Designing a nanobody against a DUF1492 domain-containing protein

The target is a DUF1492 domain-containing protein from Facklamia hominis.

Target sequence: MKVTSNISPFPKQKTLSSTTEDTLIKMLDLSEQINQYIDRVVDLKKEINEAIIALGNEEEKTILEKRYVCFIVWEQIALDMGYSLQNCFKIHKRALSNIEVTS

Starting nanobody, numbered sequentially along the chain: QVQLAESGGGLVQPGGSLRLSCSASGGTSTILVMGWYRQAPGKQRELVASIDLLLLSTTNYADSVKGRFTISRDNVEKRVYLEMNNLKPEDTAVYYCNAQKLFATYWGQGTQVTVSS

The predicted pose of the binder on its target:
């Protein structure tokens, strides 16, 4: 008859394969978050384009498109349209106000 | 159109706690900010807490609630929570959920919170 006792108090440590698996799971989670962010950016761009298209005034559409779709700086927008900077800012302010009313 | 539904309001004694919940449905992928406003009788609606949803969950609190209230989010669903601790009679108000898009703002119907002995 054999009697054995187990009195080991040592806690088990996390293995390298468990650490590797945890890292891979974190990488998959991060990749999904990045994809969700990209999808949000695409949806935001769509909302901006739809709001611009819904404006009735062509000058307002043109200024918003040049600025927020084409990323043209204000000085070049003024040159393109033959307007002063102050006039461009006036049209821009009116365009944003009209978007808020329309949407 | 975004639709917001609040829950969790009620009657509580001073020093008590409540947890408000707000869920958003319809066109929610482009919501930039969600939060809570409150309006007491005879007062203007005021911001209580807000949380950014786009990238980092940055929170913002009214001074009167800092340290007592906590806003948090559920990433799986467009849902936000307001944990309200150490409630005071001054916190009595209708609490409204709010969601902000780039060009639009949405409000819930409100939930009553009453703090009274």
């Amino acid at each position: 008859m054999k009697v054995t006792s187990n009195i080991s108090p040592f806690p088990k440590q996390k293995t390298l394969s468990s650490t590797t698996e945890d890292t891979l799971i974190k990488m998959l989670d991060l990749s999904e978050q990045i994809n969700q962010y990209i999808d949000r950016v695409v949806d935001l761009k769509k909302e901006i384009n739809e709001a611009i298209i819904a404006l009735g005034n062509e000058e307002e559409k043109t200024i918003l498109e040049k600025r927020y779709v084409c990323f043209i700086v204000w000085e070049q927008i003024a040159l393109d349209m033959g307007y002063s900077l102050q006039n461009c800012f006036k049209i821009h302010k009116r365009a944003l106000s009209n978007i808020e009313v329309t949407s | 159109q975004v639709q917001l539904a609040e829950s969790g309001g009620g009657l509580v004694q001073p020093g008590g706690s409540l947890r408000l919940s707000c869920s958003a449905s319809g066109g929610t992928s482009t919501i930039l900010v969600m939060g809570w406003y409150r309006q007491a009788p005879g007062k203007q609606r005021e911001l209580v807490a807000s949380i950014d949803l786009l990238l980092l969950s940055t929170t913002n609190y009214a001074d009167s609630v800092k340290g007592r209230f906590t806003i948090s989010r559920d990433n799986v669903e467009k849902r936000v929570y307001l944990e309200m601790n150490n409630l005071k009679p001054e916190d009595t108000a209708v609490y409204y959920c709010n969601a902000q898009k780039l060009f639009a703002t949405y409000w819930g119907q409100g939930t009553q919170v009453t703090v009274s002995s």

Every structure and binding outcome here is a computational prediction, not an assay result.

Problem: Are S29D and T30P in the binder's CDR1, with L53Y and L55R in CDR2, likely to harm binding?

Solution: Yes, they are likely harmful. Neither this variant nor the starting design has a reliable pose, so contacts cannot explain why. The start remains the baseline, the design that each variant builds on and is compared with.

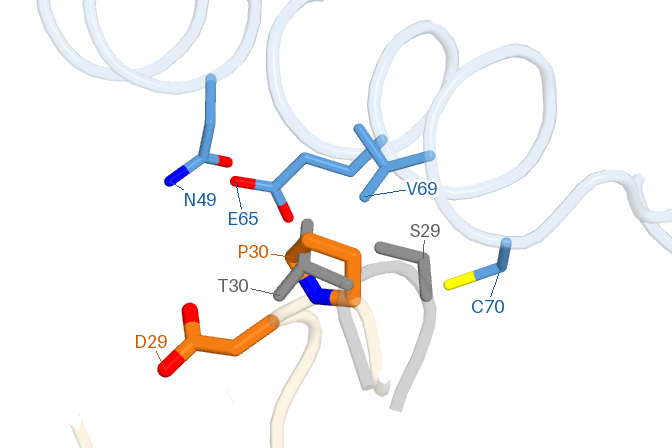
T30P and S29D near target Asn49, Glu65, Val69 and Cys70, with the old binder laid onto the new pose, old side chains gray, new ones orange and target residues blue. Dashes in these pictures mark polar contacts in a single prediction; the description keeps to bonds found in a majority of the models.

Problem: How would F103L, in CDR3, alter engagement with the target?

Solution: It weakens predicted engagement and is dropped. Leucine is smaller than phenylalanine and lacks its flat ring, but with both placements uncertain, no particular contact can be blamed.

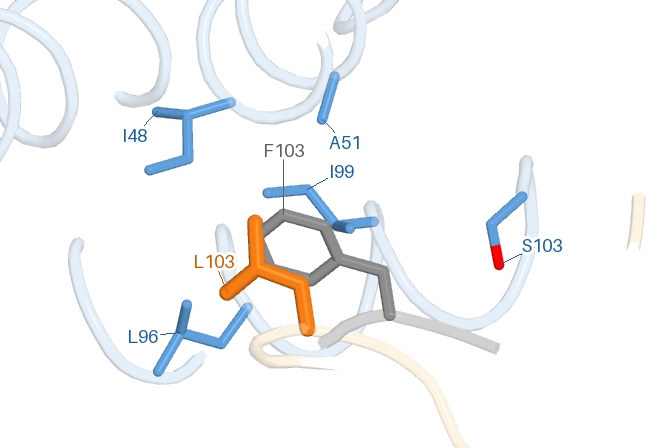
F103L with target Ile48, Ala51, Leu96, Ile99 and Ser103.

Problem: How does binding shift, if at all, with L55F, F103W, A104F and Y106R?

Solution: Predicted binding shifts upward, and this variant becomes the baseline. A credible pose emerges, with the binder's Trp103 against target Ile48, Ala51, Leu96 and Ile99, a nonpolar helical patch suited to an aromatic ring. The binder's Phe55 rests on target Tyr37, its Phe104 grazes target Ser103, and its Arg106 finds no lasting partner. No single change can claim the gain.

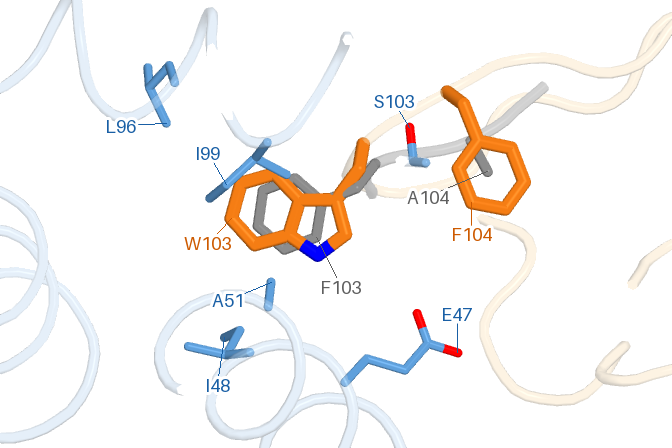
F103W and A104F with target Glu47, Ile48, Ala51, Leu96, Ile99 and Ser103.

Problem: Briefly, what do L54V and W103L do to binding?

Solution: They impair predicted binding and are discarded. The baseline's Leu54 lies against target Arg40 and Leu44, with a backbone hydrogen bond to Arg40, while its Trp103 covers the nonpolar patch. With both side chains smaller, the pose becomes uncertain, perhaps because too little surface is buried.

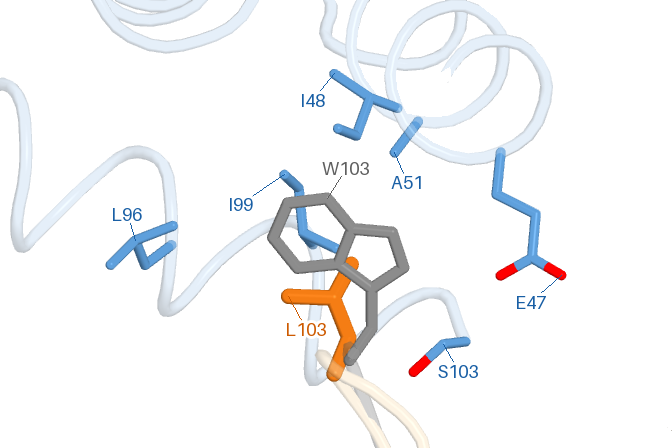
W103L laid onto the earlier pose, with target Glu47, Ile48, Ala51, Leu96, Ile99 and Ser103.

Problem: Is L102F, in CDR3, bad news for binding?

Solution: No, the prediction is good news, and the change is kept. The binder's Leu102 reaches only target Ile48, whereas Phe102 also meets Leu44 and Tyr68. The neighbouring Trp103 gains target Ile52 and Tyr68, although the binder's Leu54 leaves target Leu44. This lone change suggests that a ring fills the hydrophobic site better.

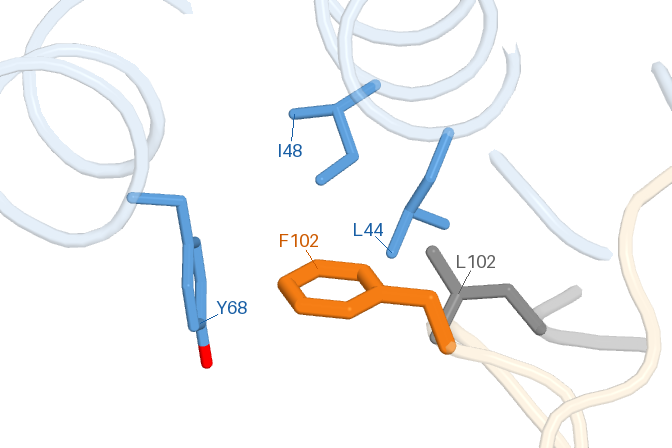
L102F with target Leu44, Ile48 and Tyr68.

Problem: Are W103F and F104Y likely to harm binding?

Solution: No, they are likely beneficial, and both enter the baseline. The binder's restored Phe103 gives up target Leu64 but keeps Ile48, Ala51, Ile52, Tyr68, Leu96 and Ile99, so tryptophan's extra bulk seems unnecessary. Its Tyr104 stays against target Glu100 and Ser103, a polar edge that may suit a hydroxyl, but leaves Ile99. The binder's Ser29 also gains a hydrogen bond to target Asp43. Either change could be responsible.

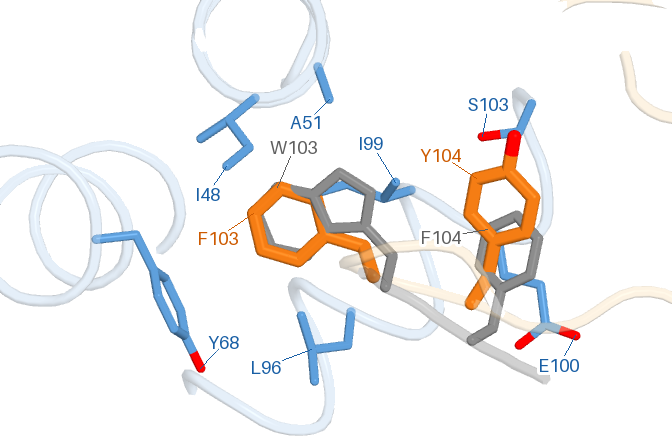
W103F and F104Y with target Ile48, Ala51, Tyr68, Leu96, Ile99, Glu100 and Ser103.

Problem: How would T30N and K101I alter engagement?

Solution: They greatly weaken predicted engagement and are rejected. The binder's Thr30 nestles against target Asp43, Leu44 and Glu47; Asn30 still hydrogen-bonds to Glu47 but loses that packing. In CDR3, Lys101 forms a salt bridge with target Glu47, whereas Ile101 makes no stable contact. Either loss may matter, and a new salt bridge from binder Arg106 to target Glu100 does not compensate.

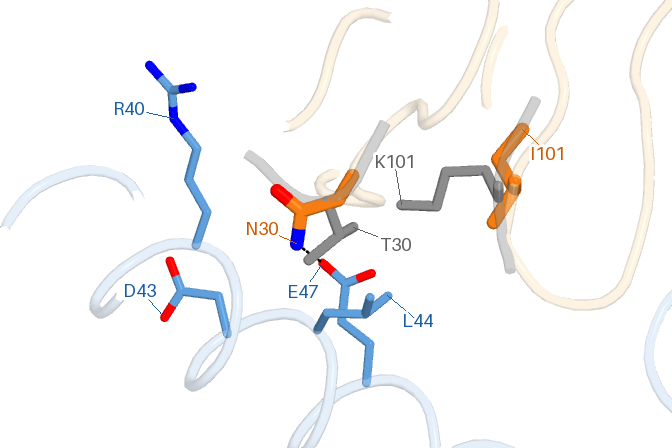
T30N and K101I with target Arg40, Asp43, Leu44 and Glu47.

Problem: Which way does binding shift, if at all, with L53S and Y104P?

Solution: Predicted binding shifts sharply downward, with no dependable pose, so the baseline stands. The binder's Leu53 only brushes target Arg40, while its Tyr104 lies on target Glu100 and Ser103. Proline removes that ring and constrains the CDR3 backbone, a plausible cause, though L53S may contribute.

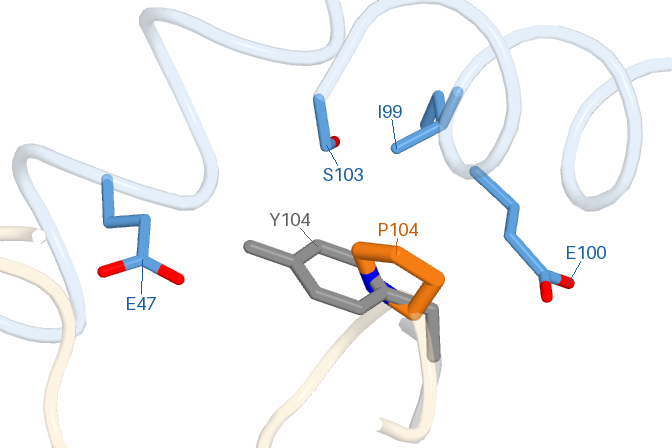
Y104P laid onto the earlier pose, with target Glu47, Ile99, Glu100 and Ser103.

Problem: In brief, what do F103L and R106Y mean for binding?

Solution: They severely impair predicted binding and are dropped. The baseline's Phe103 spans the nonpolar patch, and its Arg106 hydrogen-bonds to the backbone of target Ser103; the variant has no trustworthy placement. Leucine at binder position 103 has accompanied a decline each time, once alone, which suggests that the patch needs a ring.

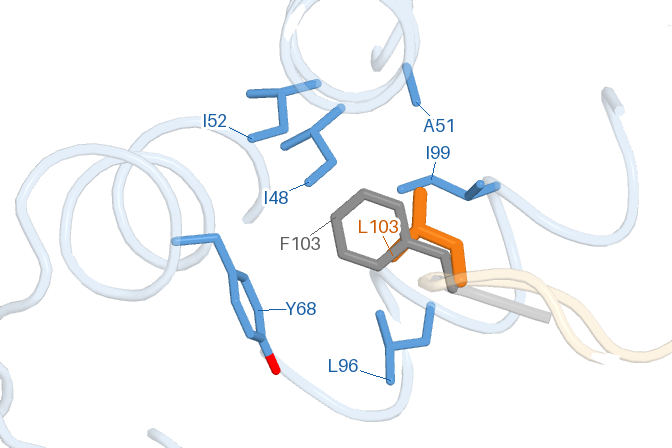
F103L laid onto the earlier pose, with target Ile48, Ala51, Ile52, Tyr68, Leu96 and Ile99.

Problem: Are F55N and F102Y bad news for binding?

Solution: Yes, the prediction is bad news, and neither is kept. The binder's Asn55 retains target Tyr37 but loses Gln33, which Phe55 reaches. Its Tyr102 retains target Ile48 and Tyr68 but loses Leu44. Both changes add polarity where nonpolar rings sit, which may make burial less favorable.

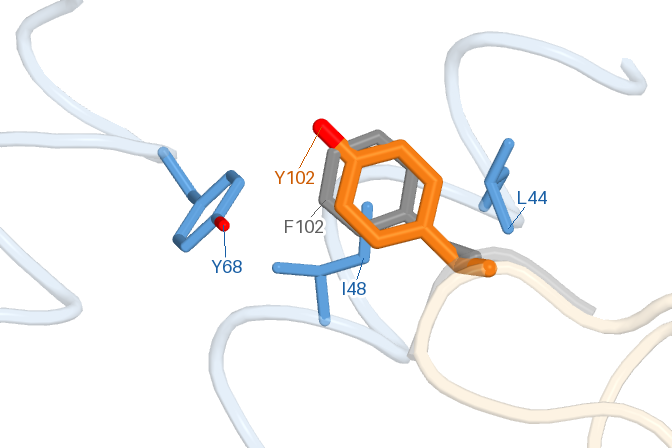
F102Y with target Leu44, Ile48 and Tyr68.

Problem: Are L54F and K101Y likely to harm binding?

Solution: No, they are likely beneficial and are carried forward. The binder's Phe54 keeps the backbone hydrogen bond and packing with target Arg40, and trades Tyr37 for Val41 and Leu44, plausibly a good hydrophobic fit. Its Tyr101 has no persistent contact, so the Lys101 salt bridge to target Glu47 is evidently dispensable here. Meanwhile, binder Arg106 gains a salt bridge to target Glu100, and the backbone of binder Thr30 hydrogen-bonds to target Glu47. The gain belongs to the pair.

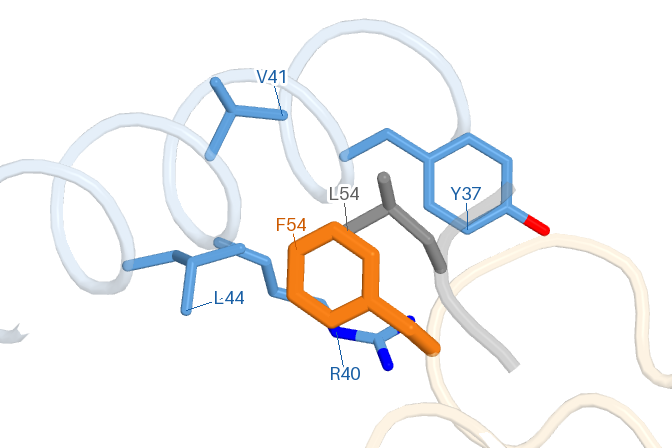
L54F with target Tyr37, Arg40, Val41 and Leu44.

Problem: How would Q100E and Y104F alter engagement?

Solution: They leave predicted engagement about the same, and the baseline holds. Binder position 100 makes no steady contact as either residue. The baseline's Tyr104 now touches target Ile99, Glu100 and Ser103, and Phe104 keeps the latter two, so the hydroxyl appears to matter little.

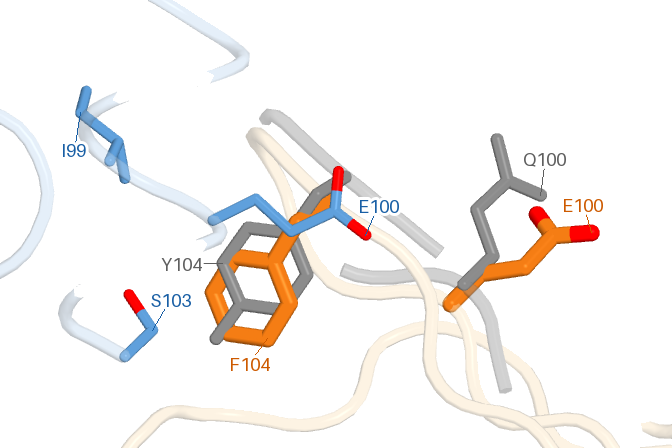
Y104F and Q100E with target Ile99, Glu100 and Ser103.

Problem: Does binding shift with S29I and L53T?

Solution: Predicted binding hardly shifts, and neither change is adopted. Binder position 29 only skims target Glu47 before and after. The binder's Thr53 loses Leu53's backbone hydrogen bond to target Arg40, but its Phe54 gains target Tyr37 and its Phe55 gains target Gln33 and Gln36, possibly offsetting the loss.

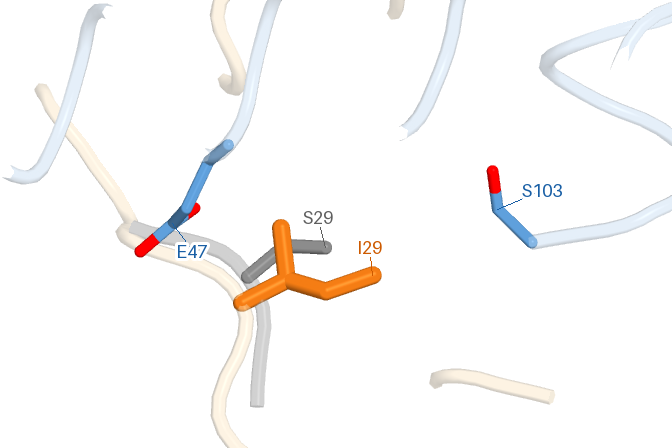
S29I with target Glu47 and Ser103.

Problem: Briefly, what does V33T do to binding?

Solution: It has essentially no predicted effect and is not kept. Neither valine nor the similarly shaped threonine at this CDR1 position holds a contact with the target.

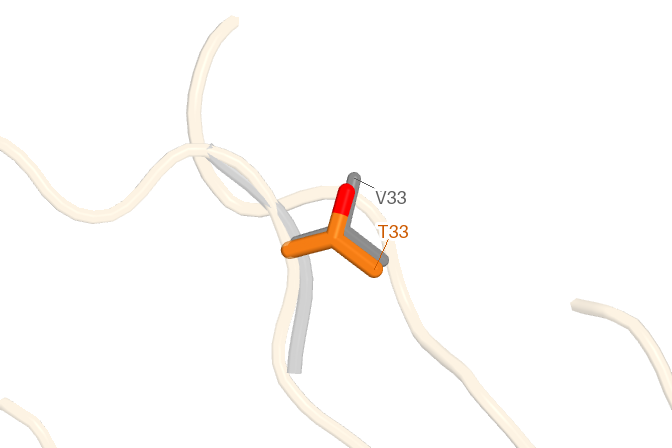
V33T, with no target residue close enough to be drawn.

Problem: Are F55L and F102L bad news for binding?

Solution: Yes, the prediction is very bad news, and the baseline stays. The binder's Leu55 keeps the backbone hydrogen bond that Phe55 now makes to target Tyr37, and also packs against it. Its Leu102 keeps target Ile48 but loses Tyr68, and its Phe103 slips off target Ala51 and Ile52. Since L102F helped alone, reversing it is the likelier cause.

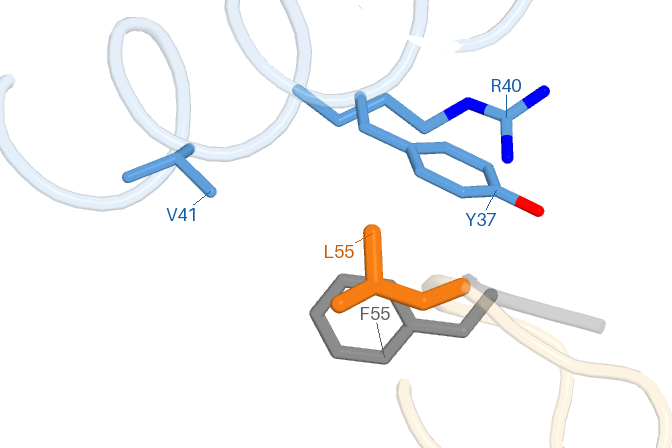
F55L with target Tyr37, Arg40 and Val41.

Problem: Are F54M, F55W, L56E and Y104W likely to harm binding?

Solution: Yes, they are likely harmful and are set aside. The binder's Met54 loses target Val41. Its Trp55 packs on target Val41 and Tyr37 but forfeits the backbone hydrogen bond to Tyr37, a ring that binder Leu56 rests on and the charged Glu56 scarcely reaches. Its Trp104 keeps Tyr104's partners. The looser CDR2 fit may explain the decline.

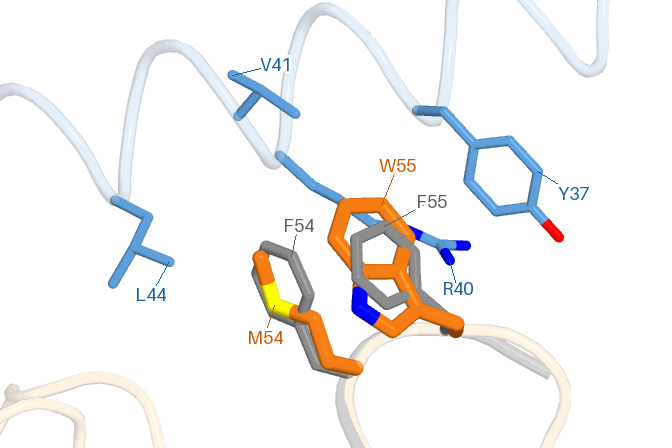
F54M and F55W with target Tyr37, Arg40, Val41 and Leu44.

Problem: How would F54H and Y104F alter engagement?

Solution: They greatly weaken predicted engagement and are discarded. The binder's His54 loses Phe54's hold on target Arg40, Val41 and Leu44. The pose moves, carrying binder Phe104 from target Glu100 and Ser103 to Glu47, Ile48 and Ala51, while binder Thr30 loses its hydrogen bonds to Glu47. Because Y104F was tolerated alongside Q100E, the more polar histidine is the stronger suspect.

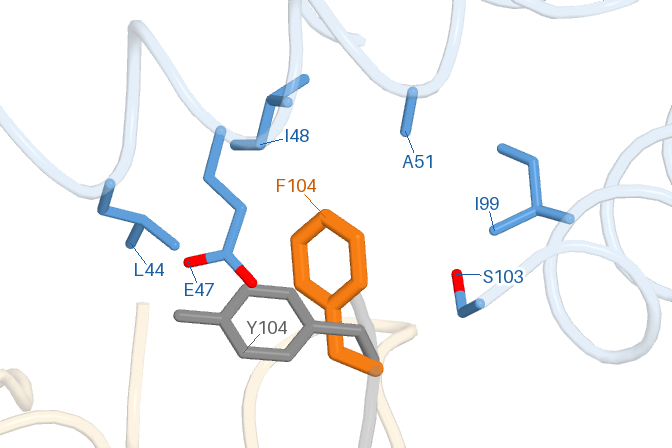
Y104F with the old binder laid onto the new pose, showing target Leu44, Glu47, Ile48, Ala51, Ile99 and Ser103.

Problem: How does binding shift, if at all, with S29I alone?

Solution: Predicted binding stays about level, and the baseline is retained. Like serine, the binder's Ile29 only grazes target Glu47, so the added hydrophobic bulk probably has little to bury against.

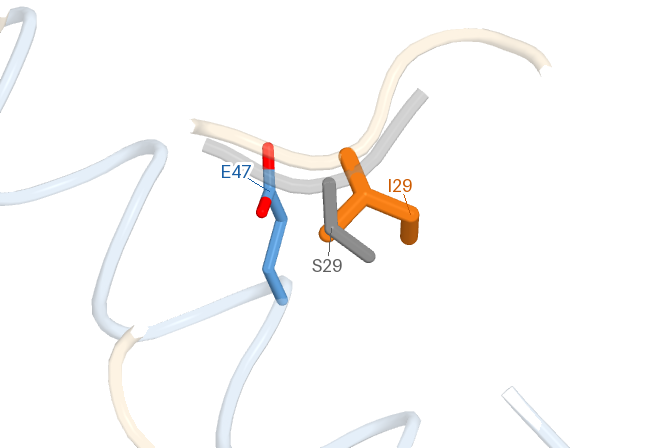
S29I with target Glu47.

Problem: In short, what do L53Q and F102S do to binding?

Solution: They impair predicted binding and are dropped. The binder's Gln53 preserves the backbone hydrogen bond to target Arg40. Its small, polar Ser102 keeps target Ile48 but loses Tyr68, and its Phe103 loses target Ala51. The missing ring is again the probable cause.

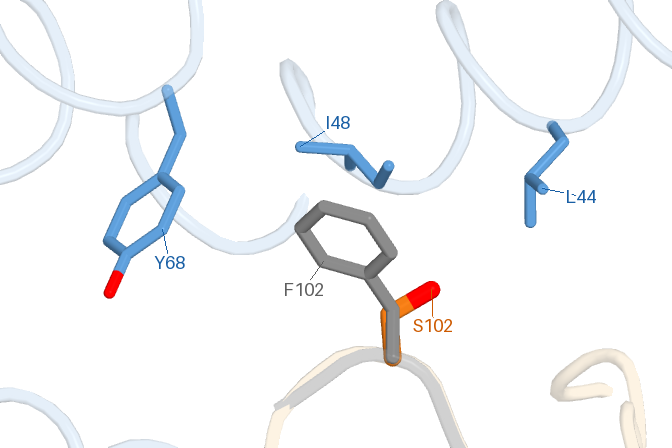
F102S with target Leu44, Ile48 and Tyr68.

The best design is the baseline formed by adding L54F and K101Y. Overall it carries L54F, L55F, K101Y, L102F, A104Y and Y106R. It has a confidently modelled interface and is predicted to bind far better than the start.

Final sequence: QVQLAESGGGLVQPGGSLRLSCSASGGTSTILVMGWYRQAPGKQRELVASIDLFFLSTTNYADSVKGRFTISRDNVEKRVYLEMNNLKPEDTAVYYCNAQYFFYTRWGQGTQVTVSS

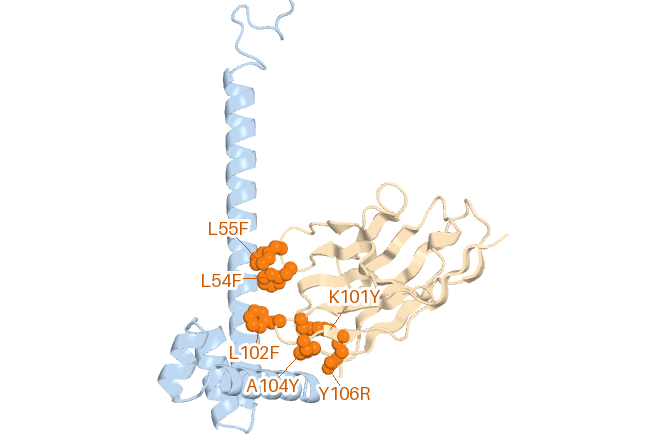
The whole final complex, with the target pale blue, the binder pale orange and side chains that differ from the start as orange spheres.

The predictions favor aromatic rings on this target's nonpolar helical surface. In CDR3, they favor Phe102 against target Ile48 and Tyr68, and Phe103 across target Ile48, Ala51, Ile52, Tyr68, Leu96 and Ile99. Binder position 104 suits tyrosine or phenylalanine beside target Ile99, Glu100 and Ser103. In CDR2, they favor Phe54 against target Arg40, Val41 and Leu44, with Phe55 and Leu56 at target Tyr37 and backbone hydrogen bonds to Arg40 and Tyr37. The favored polar contacts run from binder Thr30 to target Glu47 and from binder Arg106 to target Glu100.

Binder positions 29, 33 and 100 appear tolerant of the changes tried. The predictions most clearly disfavor leucine at binder positions 102 and 103. On the weaker evidence of combined changes, they also disfavor polar replacements in the CDR2 stretch from 54 to 56, serine or tyrosine at 102, and proline at 104.